Client: How does the starting design sit? It is a 90-residue minibinder against an iron chaperone from the Terrabacteria group.

Target: MAFYSEFLDQLDNQEHRMVLEKVLDWVSETYPQLGGKIAWKQPMFTDHGTFIIGFSVAKNNFAFTPESVTISKFETQIEKTGYTHTPNIVRVPFDAKIDYELIGKMIEFNIEDKKDYSNFFRK

Starting binder: QLFEGFSDEEAEKAEKRLKELSEEDKFISDIELAIKVVALIIELLKNKNYTESELAEKVHKELGVSEEEFAKAYFPFLQIYEEIEEKRNQ

Folding the sequences together gives this model.
């Protein structure tokens, strides 16, 4: 059973659950080197103890945070998808096309950028 | 665009929600400290956009908490913020 199954259980809408499950499954399968844990009912993916990406859910969107520096770096690409964002969170409507390539680029950037650091958050 | 902060009613709901999350997740061992950390995060974000490490550093200077203790409050804050934003946009 995936470590995020209880996180998914909070979703009443089964179509929304399926969308988010596919995203989380994709991250786990594509980046098996990442550690996974639930903290505060939210799935977090880590690499050698550093934070890589975390997920949360709202009524009409799920959200992810790859740290604010990464959002800033990919801001133009995020905006091309039509996703909204804050400096700290990217929001993906459940009925939107999921841009796995963009999510993957953010994850890959964080893995490489943080490979020699031991701090949980980037400086 | 800066964080607008919470109304008094929203702040009460945020505190209640933080306590609920804390009871379901044993990572938060000091709920009163977590409430103070969240309150400080809110105040800081009203004035400027900060990176996660900048927030952690300012919270450490003000409240003496480690980066680990900061994270224990920060991620629940992100969840709570999204819940409140969703209600504002109804």
């Amino acid at each position: 059973m995936a470590f995020y199954s209880e996180f998914l259980d909070q979703l009443d809408n089964q179509e929304h659950r399926m969308v988010l499950e596919k995203v989380l499954d994709w991250v786990s399968e594509t980046y098996p080197q990442l550690g996974g844990k639930i903290a505060w009912k939210q799935p977090m993916f880590t690499d050698h103890g550093t934070f890589i990406i975390g997920f949360s859910v709202a009524k009409n969107n799920f959200a992810f945070t790859p740290e604010s520096v990464t959002i800033s770096k990919f801001e133009t690409q995020i905006e091309k998808t039509g996703y909204t964002h804050t400096p700290n969170i990217v929001r993906v409507p459940f009925d939107a096309k999921i841009d796995y390539e963009l999510i993957g680029k953010m994850i890959e950037f964080n893995i490489e950028d943080k490979k020699d650091y031991s701090n949980f958050f980037r400086k | 665009q800066l964080f607008e902060g919470f109304s008094d009613e929203e702040a009460e709901k945020a505190e209640k929600r933080l306590k609920e999350l804390s009871e379901e997740d044993k990572f938060i061992s000091d709920i009163e400290l977590a409430i103070k950390v969240v309150a400080l995060i809110i105040e800081l974000l009203k004035n400027k956009n900060y990176t996660e490490s900048e927030l952690a550093e300012k919270v450490h200077k003000e409240l003496g908490v480690s980066e680990e203790e900061f994270a224990k409050a920060y991620f629940p804050f992100l969840q709570i913020y999204e819940e409140i934003e969703e209600k504002r946009n109804q």

Consultant: Every structure and outcome here comes from prediction, with no binding measured. The binder's fourth helix lies across the target's strands and loops, setting Phe75 against target Met44, Phe51, Phe120 and Phe121. Binder Phe27 and Pro76 rest on target Trp40. Each design is compared with the baseline, the best so far.

Client: What happens with aspartate in place of the binder's Glu24 and phenylalanine in place of Glu52?

Consultant: Predicted affinity is far lower, and no reliable arrangement emerges. Glu24 pairs with target Lys41, and Glu52 hydrogen-bonds to target Ser68; disturbing either could be responsible.

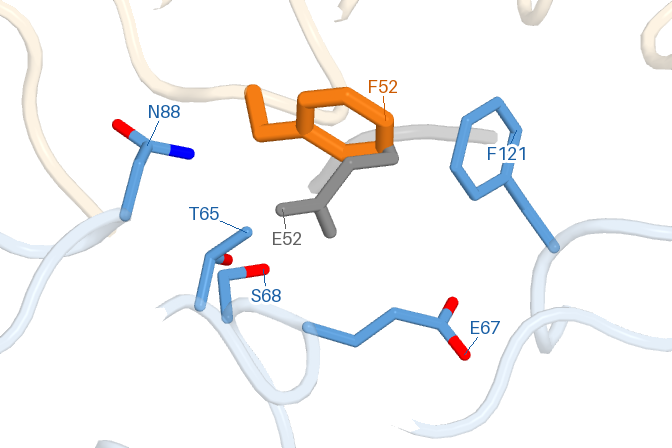
Phenylalanine in place of Glu52, overlaid on the baseline pose near Glu67, Ser68 and Phe121, with the old side chain gray, the new orange and target residues blue. Only one of the repeated predictions is pictured each time, with dashes for its possible hydrogen bonds; only those that persist from model to model count as bonds in the text.

Client: And tryptophan in place of Phe75?

Consultant: Predicted binding is sharply reduced, with the binder's placement uncertain. The hydrophobic pocket around target Met44 and Phe51 probably cannot fit the larger ring.

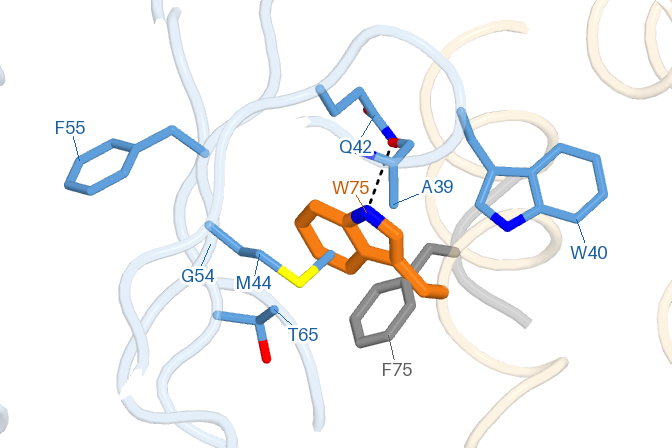
Tryptophan in place of Phe75, near target Trp40, Gln42 and Met44.

Client: Methionine in place of Gln1, with aspartate in place of Glu82?

Consultant: Predicted affinity increases, making this the baseline. Unlike the glutamine, Met1 settles against target His85, Thr86 and Pro87. The shorter Asp82 stays against target Ile89 and Arg91 and adds a hydrogen bond to Asn61. Either substitution may account for the gain.

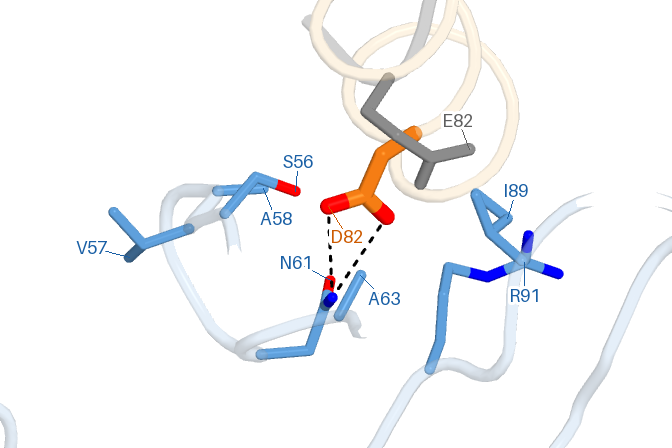
Aspartate in place of Glu82, near target Asn61, Ile89 and Arg91.

Client: Lysine in place of Asn49, and aspartate in place of Tyr50?

Consultant: This design is predicted to bind much more weakly. Position 49 leaves target Pro87, while position 50 only grazes target Ser68 either way. The binder shifts, pulling its Met1 off target His85 and Thr86.

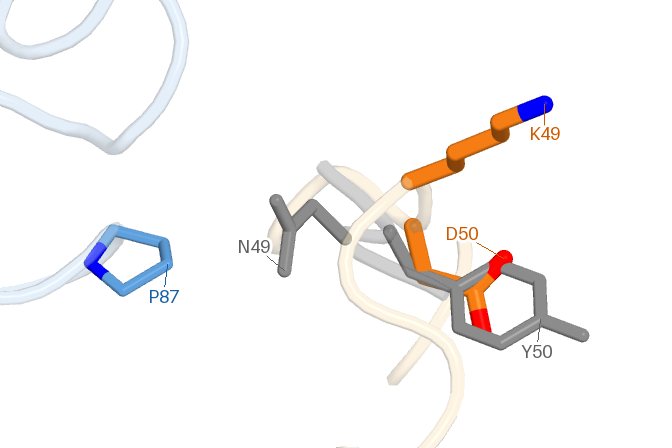
Lysine in place of Asn49 and aspartate in place of Tyr50, near target Pro87.

Client: What about tyrosine in place of Phe3 and lysine in place of Gln79?

Consultant: Predicted binding is improved, and both carry forward. Phe3 has no lasting contact, whereas tyrosine, with its added hydroxyl, lies along the target's Thr86–Asn88 loop and hydrogen-bonds there. Lys79 turns a glancing contact into a hydrogen bond with target Val57's backbone. Their shares cannot be separated.

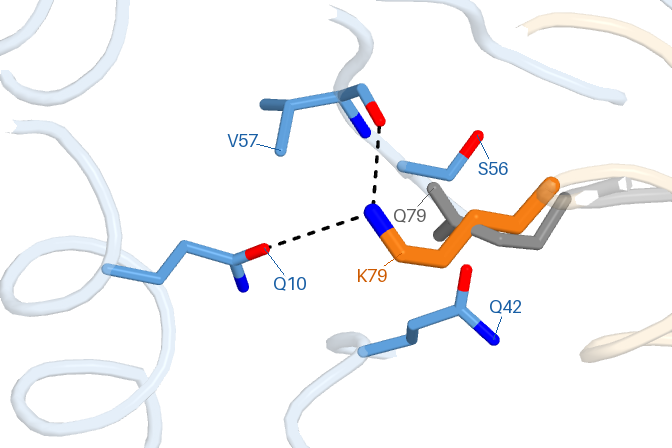
Lysine in place of Gln79, near target Gln42, Ser56 and Val57.

Client: Leucine in place of Ala71?

Consultant: Predicted affinity is higher, so leucine joins the baseline. Alanine reaches only target Phe121; leucine also meets Trp40 and Phe120, probably filling space between these aromatic rings.

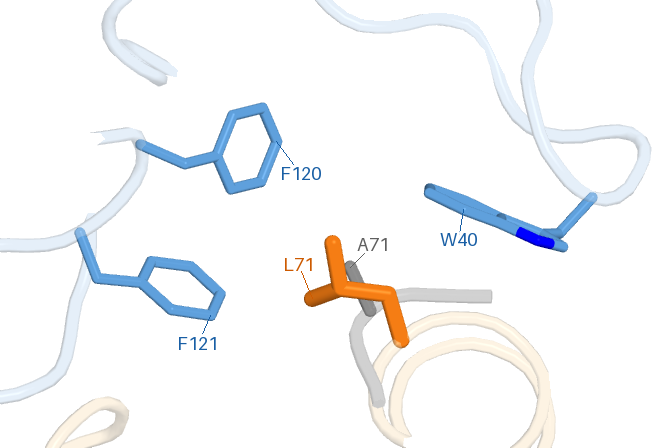
Leucine in place of Ala71, near target Trp40, Phe120 and Phe121.

Client: Tryptophan in place of Asp82?

Consultant: Predicted affinity decreases steeply. The ring spreads across target Ser56 to Ala58 and Asn61 to Ala63, but gives up aspartate's hydrogen bond to Asn61 and its salt bridge with Arg91. Binder Leu78 also loses its contacts. Extra surface apparently cannot replace those interactions.

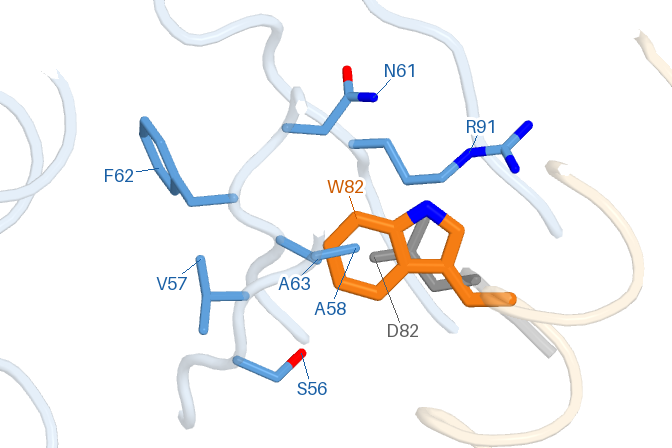
Tryptophan in place of Asp82, near target Ser56, Asn61 and Arg91.

Client: Leucine in place of Ile41, plus glycine in place of Ser53?

Consultant: Predicted binding is greatly reduced. Binder position 41 stays off the target. Gly53 still hydrogen-bonds to target Arg122's backbone but loses Lys123, and binder Leu71 and Lys72 leave target Trp40. Glycine may loosen its helix.

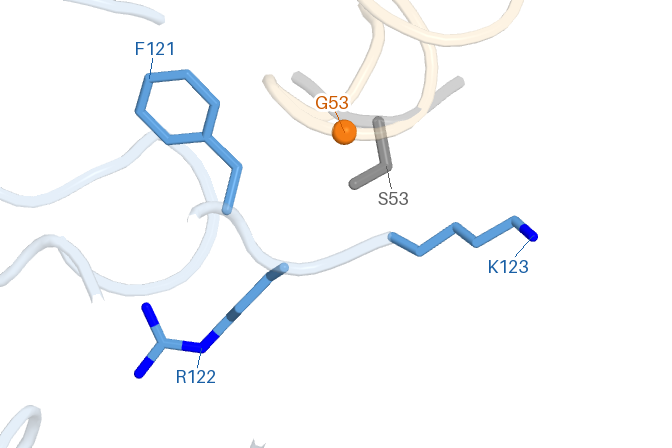
Glycine in place of Ser53, near target Arg122 and Lys123.

Client: And glycine in place of Ser53 with methionine in place of Pro76?

Consultant: That pair is predicted to bind more weakly. Contact with target Lys123 again disappears. Met76 rests on target Trp40 as proline does, but binder Phe27 and Leu71 lose that ring. The shared glycine is a suspect, though it never appears alone.

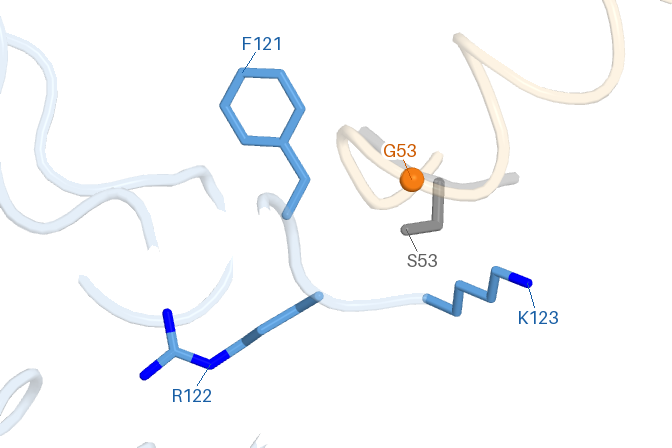
Glycine in place of Ser53, beside target Phe121, Arg122 and Lys123.

Client: Isoleucine in place of Leu78?

Consultant: Predicted affinity is lower. Leucine spans target Thr65 and Ile89, while isoleucine keeps only Ile89. Branching nearer the backbone probably suits this spot less well.

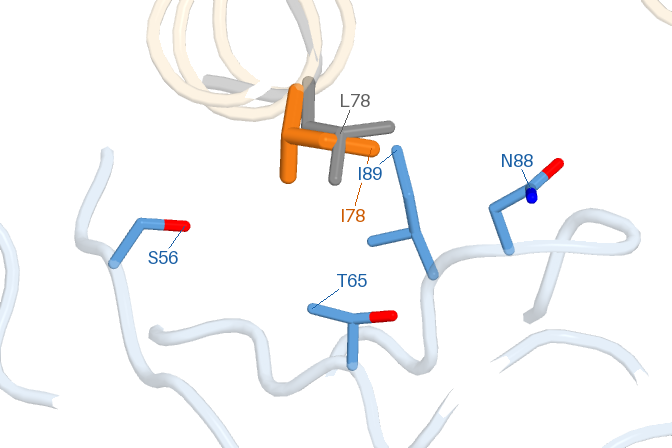
Isoleucine in place of Leu78, near target Thr65 and Ile89.

Client: Suppose glutamate in place of Leu71 accompanies isoleucine in place of Leu78?

Consultant: Predicted affinity decreases greatly, leaving no dependable pose. Isoleucine alone costs less, which implicates the glutamate, presumably because it puts a charge among the target's aromatic rings.

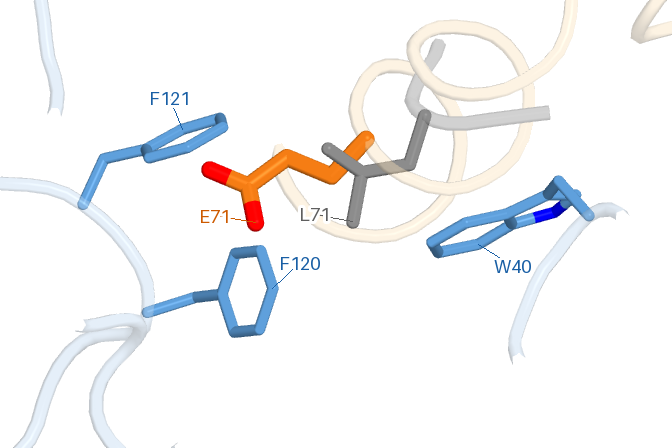
Glutamate in place of Leu71, overlaid on the baseline pose near target Trp40, Phe120 and Phe121.

Client: Glutamate in place of Tyr3, and arginine in place of Glu52?

Consultant: Predicted binding is severely reduced, and the binder finds no clear position. Arginine might seem suited to nearby target Glu67, but the pair removes both Tyr3's ring and the carboxylate that hydrogen-bonds to target Ser68 and Asn88. Either loss could matter.

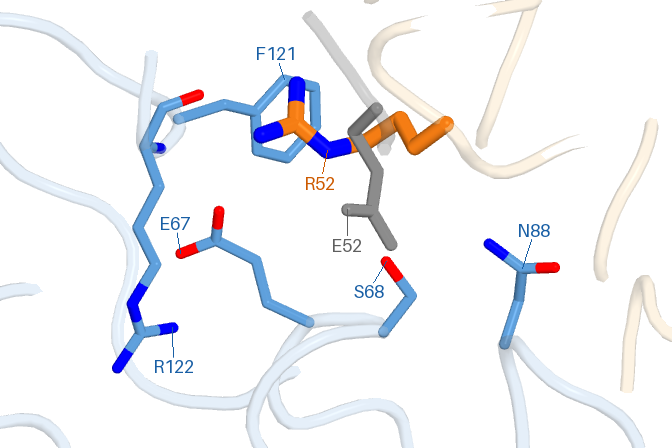
Arginine in place of Glu52, overlaid on the baseline pose near target Glu67, Ser68 and Asn88.

Client: Glycine in place of Leu2, with glutamine in place of Glu86?

Consultant: The design is predicted to bind more weakly. Gln86 gains a hydrogen bond to target Asn61 but lets go of Lys59. Position 2 makes little contact either way, yet neighboring Met1 leaves the target, perhaps because glycine makes the binder's tip more flexible.

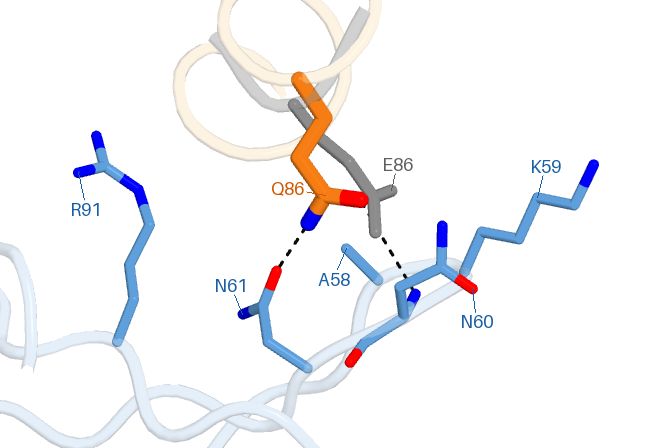
Glutamine in place of Glu86, near target Lys59, Asn60 and Asn61.

Client: What about isoleucine in place of Leu78 with glutamine in place of Glu86?

Consultant: Predicted affinity is much lower, a larger drop than with isoleucine alone. Ile78 again misses target Thr65. Gln86 keeps the backbone hydrogen bonds to target Lys59 and Asn60 and adds others, so contacts do not explain the extra cost; losing negative charge near Lys59 might.

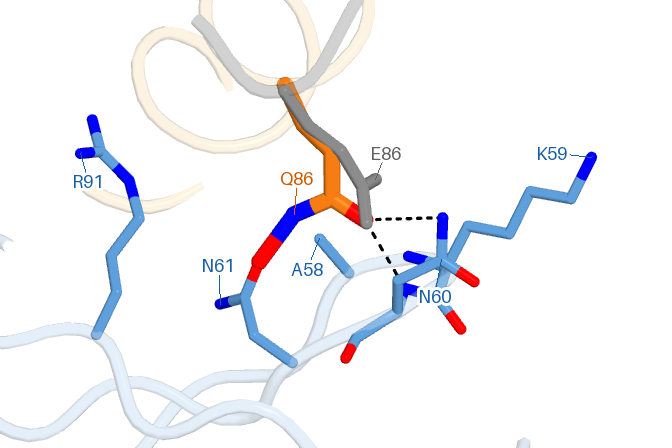
Glutamine in place of Glu86, beside target Lys59, Asn60 and Arg91.

Client: Valine in place of Lys72 and phenylalanine in place of Leu78?

Consultant: Predicted affinity decreases markedly. Val72 keeps lysine's contact with target Trp40, though valine favors helices less. Phe78 trades target Thr65 for Asn88, and binder Tyr74 loses its hydrogen bond to that asparagine, suggesting crowding.

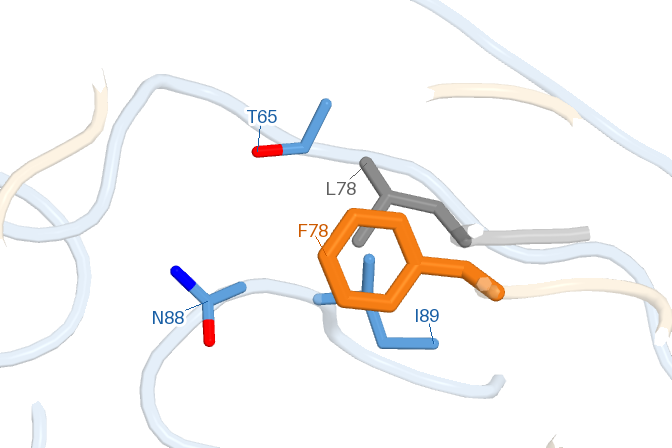
Phenylalanine in place of Leu78, near target Thr65, Asn88 and Ile89.

Client: Alanine in place of Phe27?

Consultant: Predicted binding is heavily reduced, with no trustworthy placement. Phe27 lies against target Trp40, and a methyl group probably cannot replace that contact between rings.

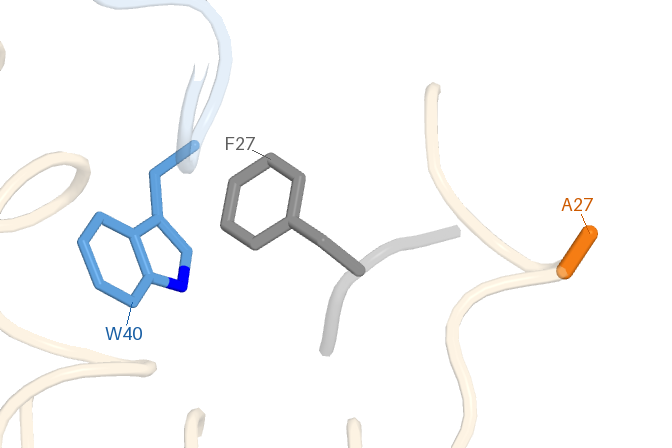
Alanine in place of Phe27, overlaid on the baseline pose near target Trp40.

Client: Glutamate in place of both Phe27 and Leu71?

Consultant: It is predicted to bind far more weakly, again without a settled pose. Both hydrophobic partners of target Trp40 become charged, which likely suits that aromatic patch poorly.

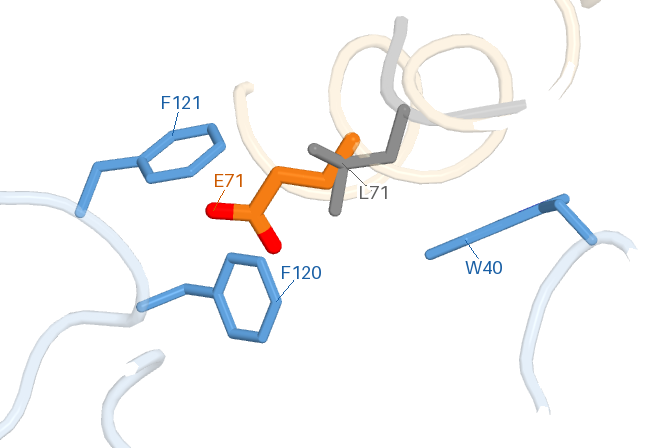
Glutamate in place of Leu71, overlaid on the baseline pose beside target Trp40, Phe120 and Phe121.

Client: Methionine in place of Lys72, with glutamine in place of Glu86?

Consultant: Predicted affinity is far lower. Met72 stays on target Trp40 and adds a backbone hydrogen bond, but binder Leu71 and Phe75 lose that ring. Gln86 exchanges target Lys59 and Asn60 for Asn61. Both substitutions may contribute.

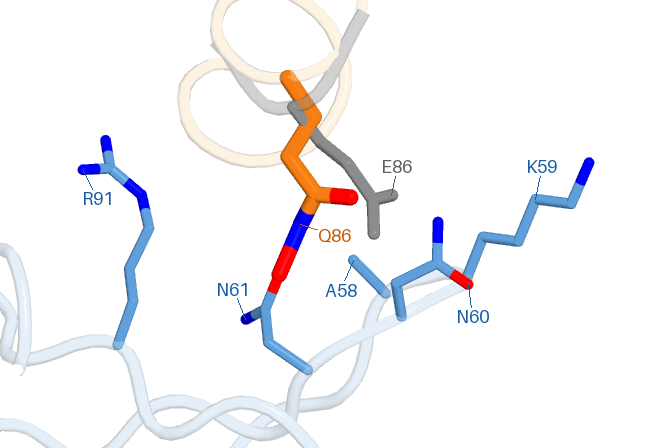
Glutamine in place of Glu86, near target Ala58, Lys59 and Asn61.

Client: Which design is best overall?

Consultant: The baseline carrying Met1, Tyr3, Leu71, Lys79 and Asp82. Its predicted affinity is far higher than the starting design's, and its interface is confidently modelled.

Best design: MLYEGFSDEEAEKAEKRLKELSEEDKFISDIELAIKVVALIIELLKNKNYTESELAEKVHKELGVSEEEFLKAYFPFLKIYDEIEEKRNQ

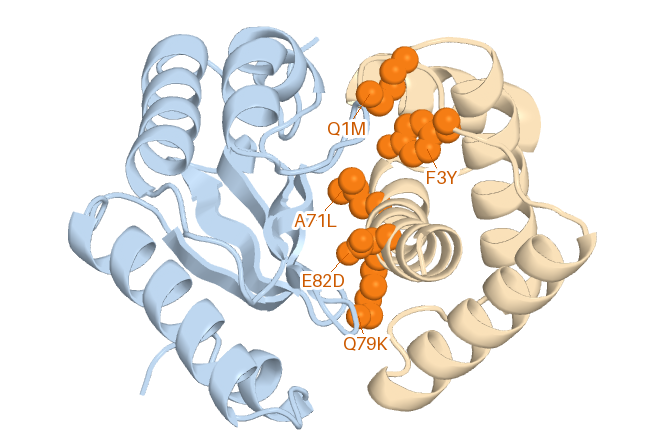
The final complex, with the target pale blue, the binder pale orange and side chains that differ from the start as orange spheres.

Client: So what does this target want from a binder?

Consultant: The predictions favor well-fitted hydrophobic side chains on the target's aromatic patch: binder Phe27 on Trp40, Leu71 between Trp40, Phe120 and Phe121, and Phe75 against Met44 and Phe51. Nearby, binder Leu78 suits target Thr65 and Ile89.

Around that core they favor acidic binder residues: Asp82 at target Asn61 and Arg91, Glu86 at Lys59, and Glu52 at Ser68. Binder Met1 and Tyr3 cover the target's His85–Asn88 loop, and binder Lys79 reaches target Val57's backbone. Apart from Asp82, these preferences rest on paired substitutions and are less certain.

They disfavor charge on the aromatic patch, shrinking Phe27, tryptophan at binder positions 75 or 82, reshaping Leu78 and, more tentatively, glycine at position 53.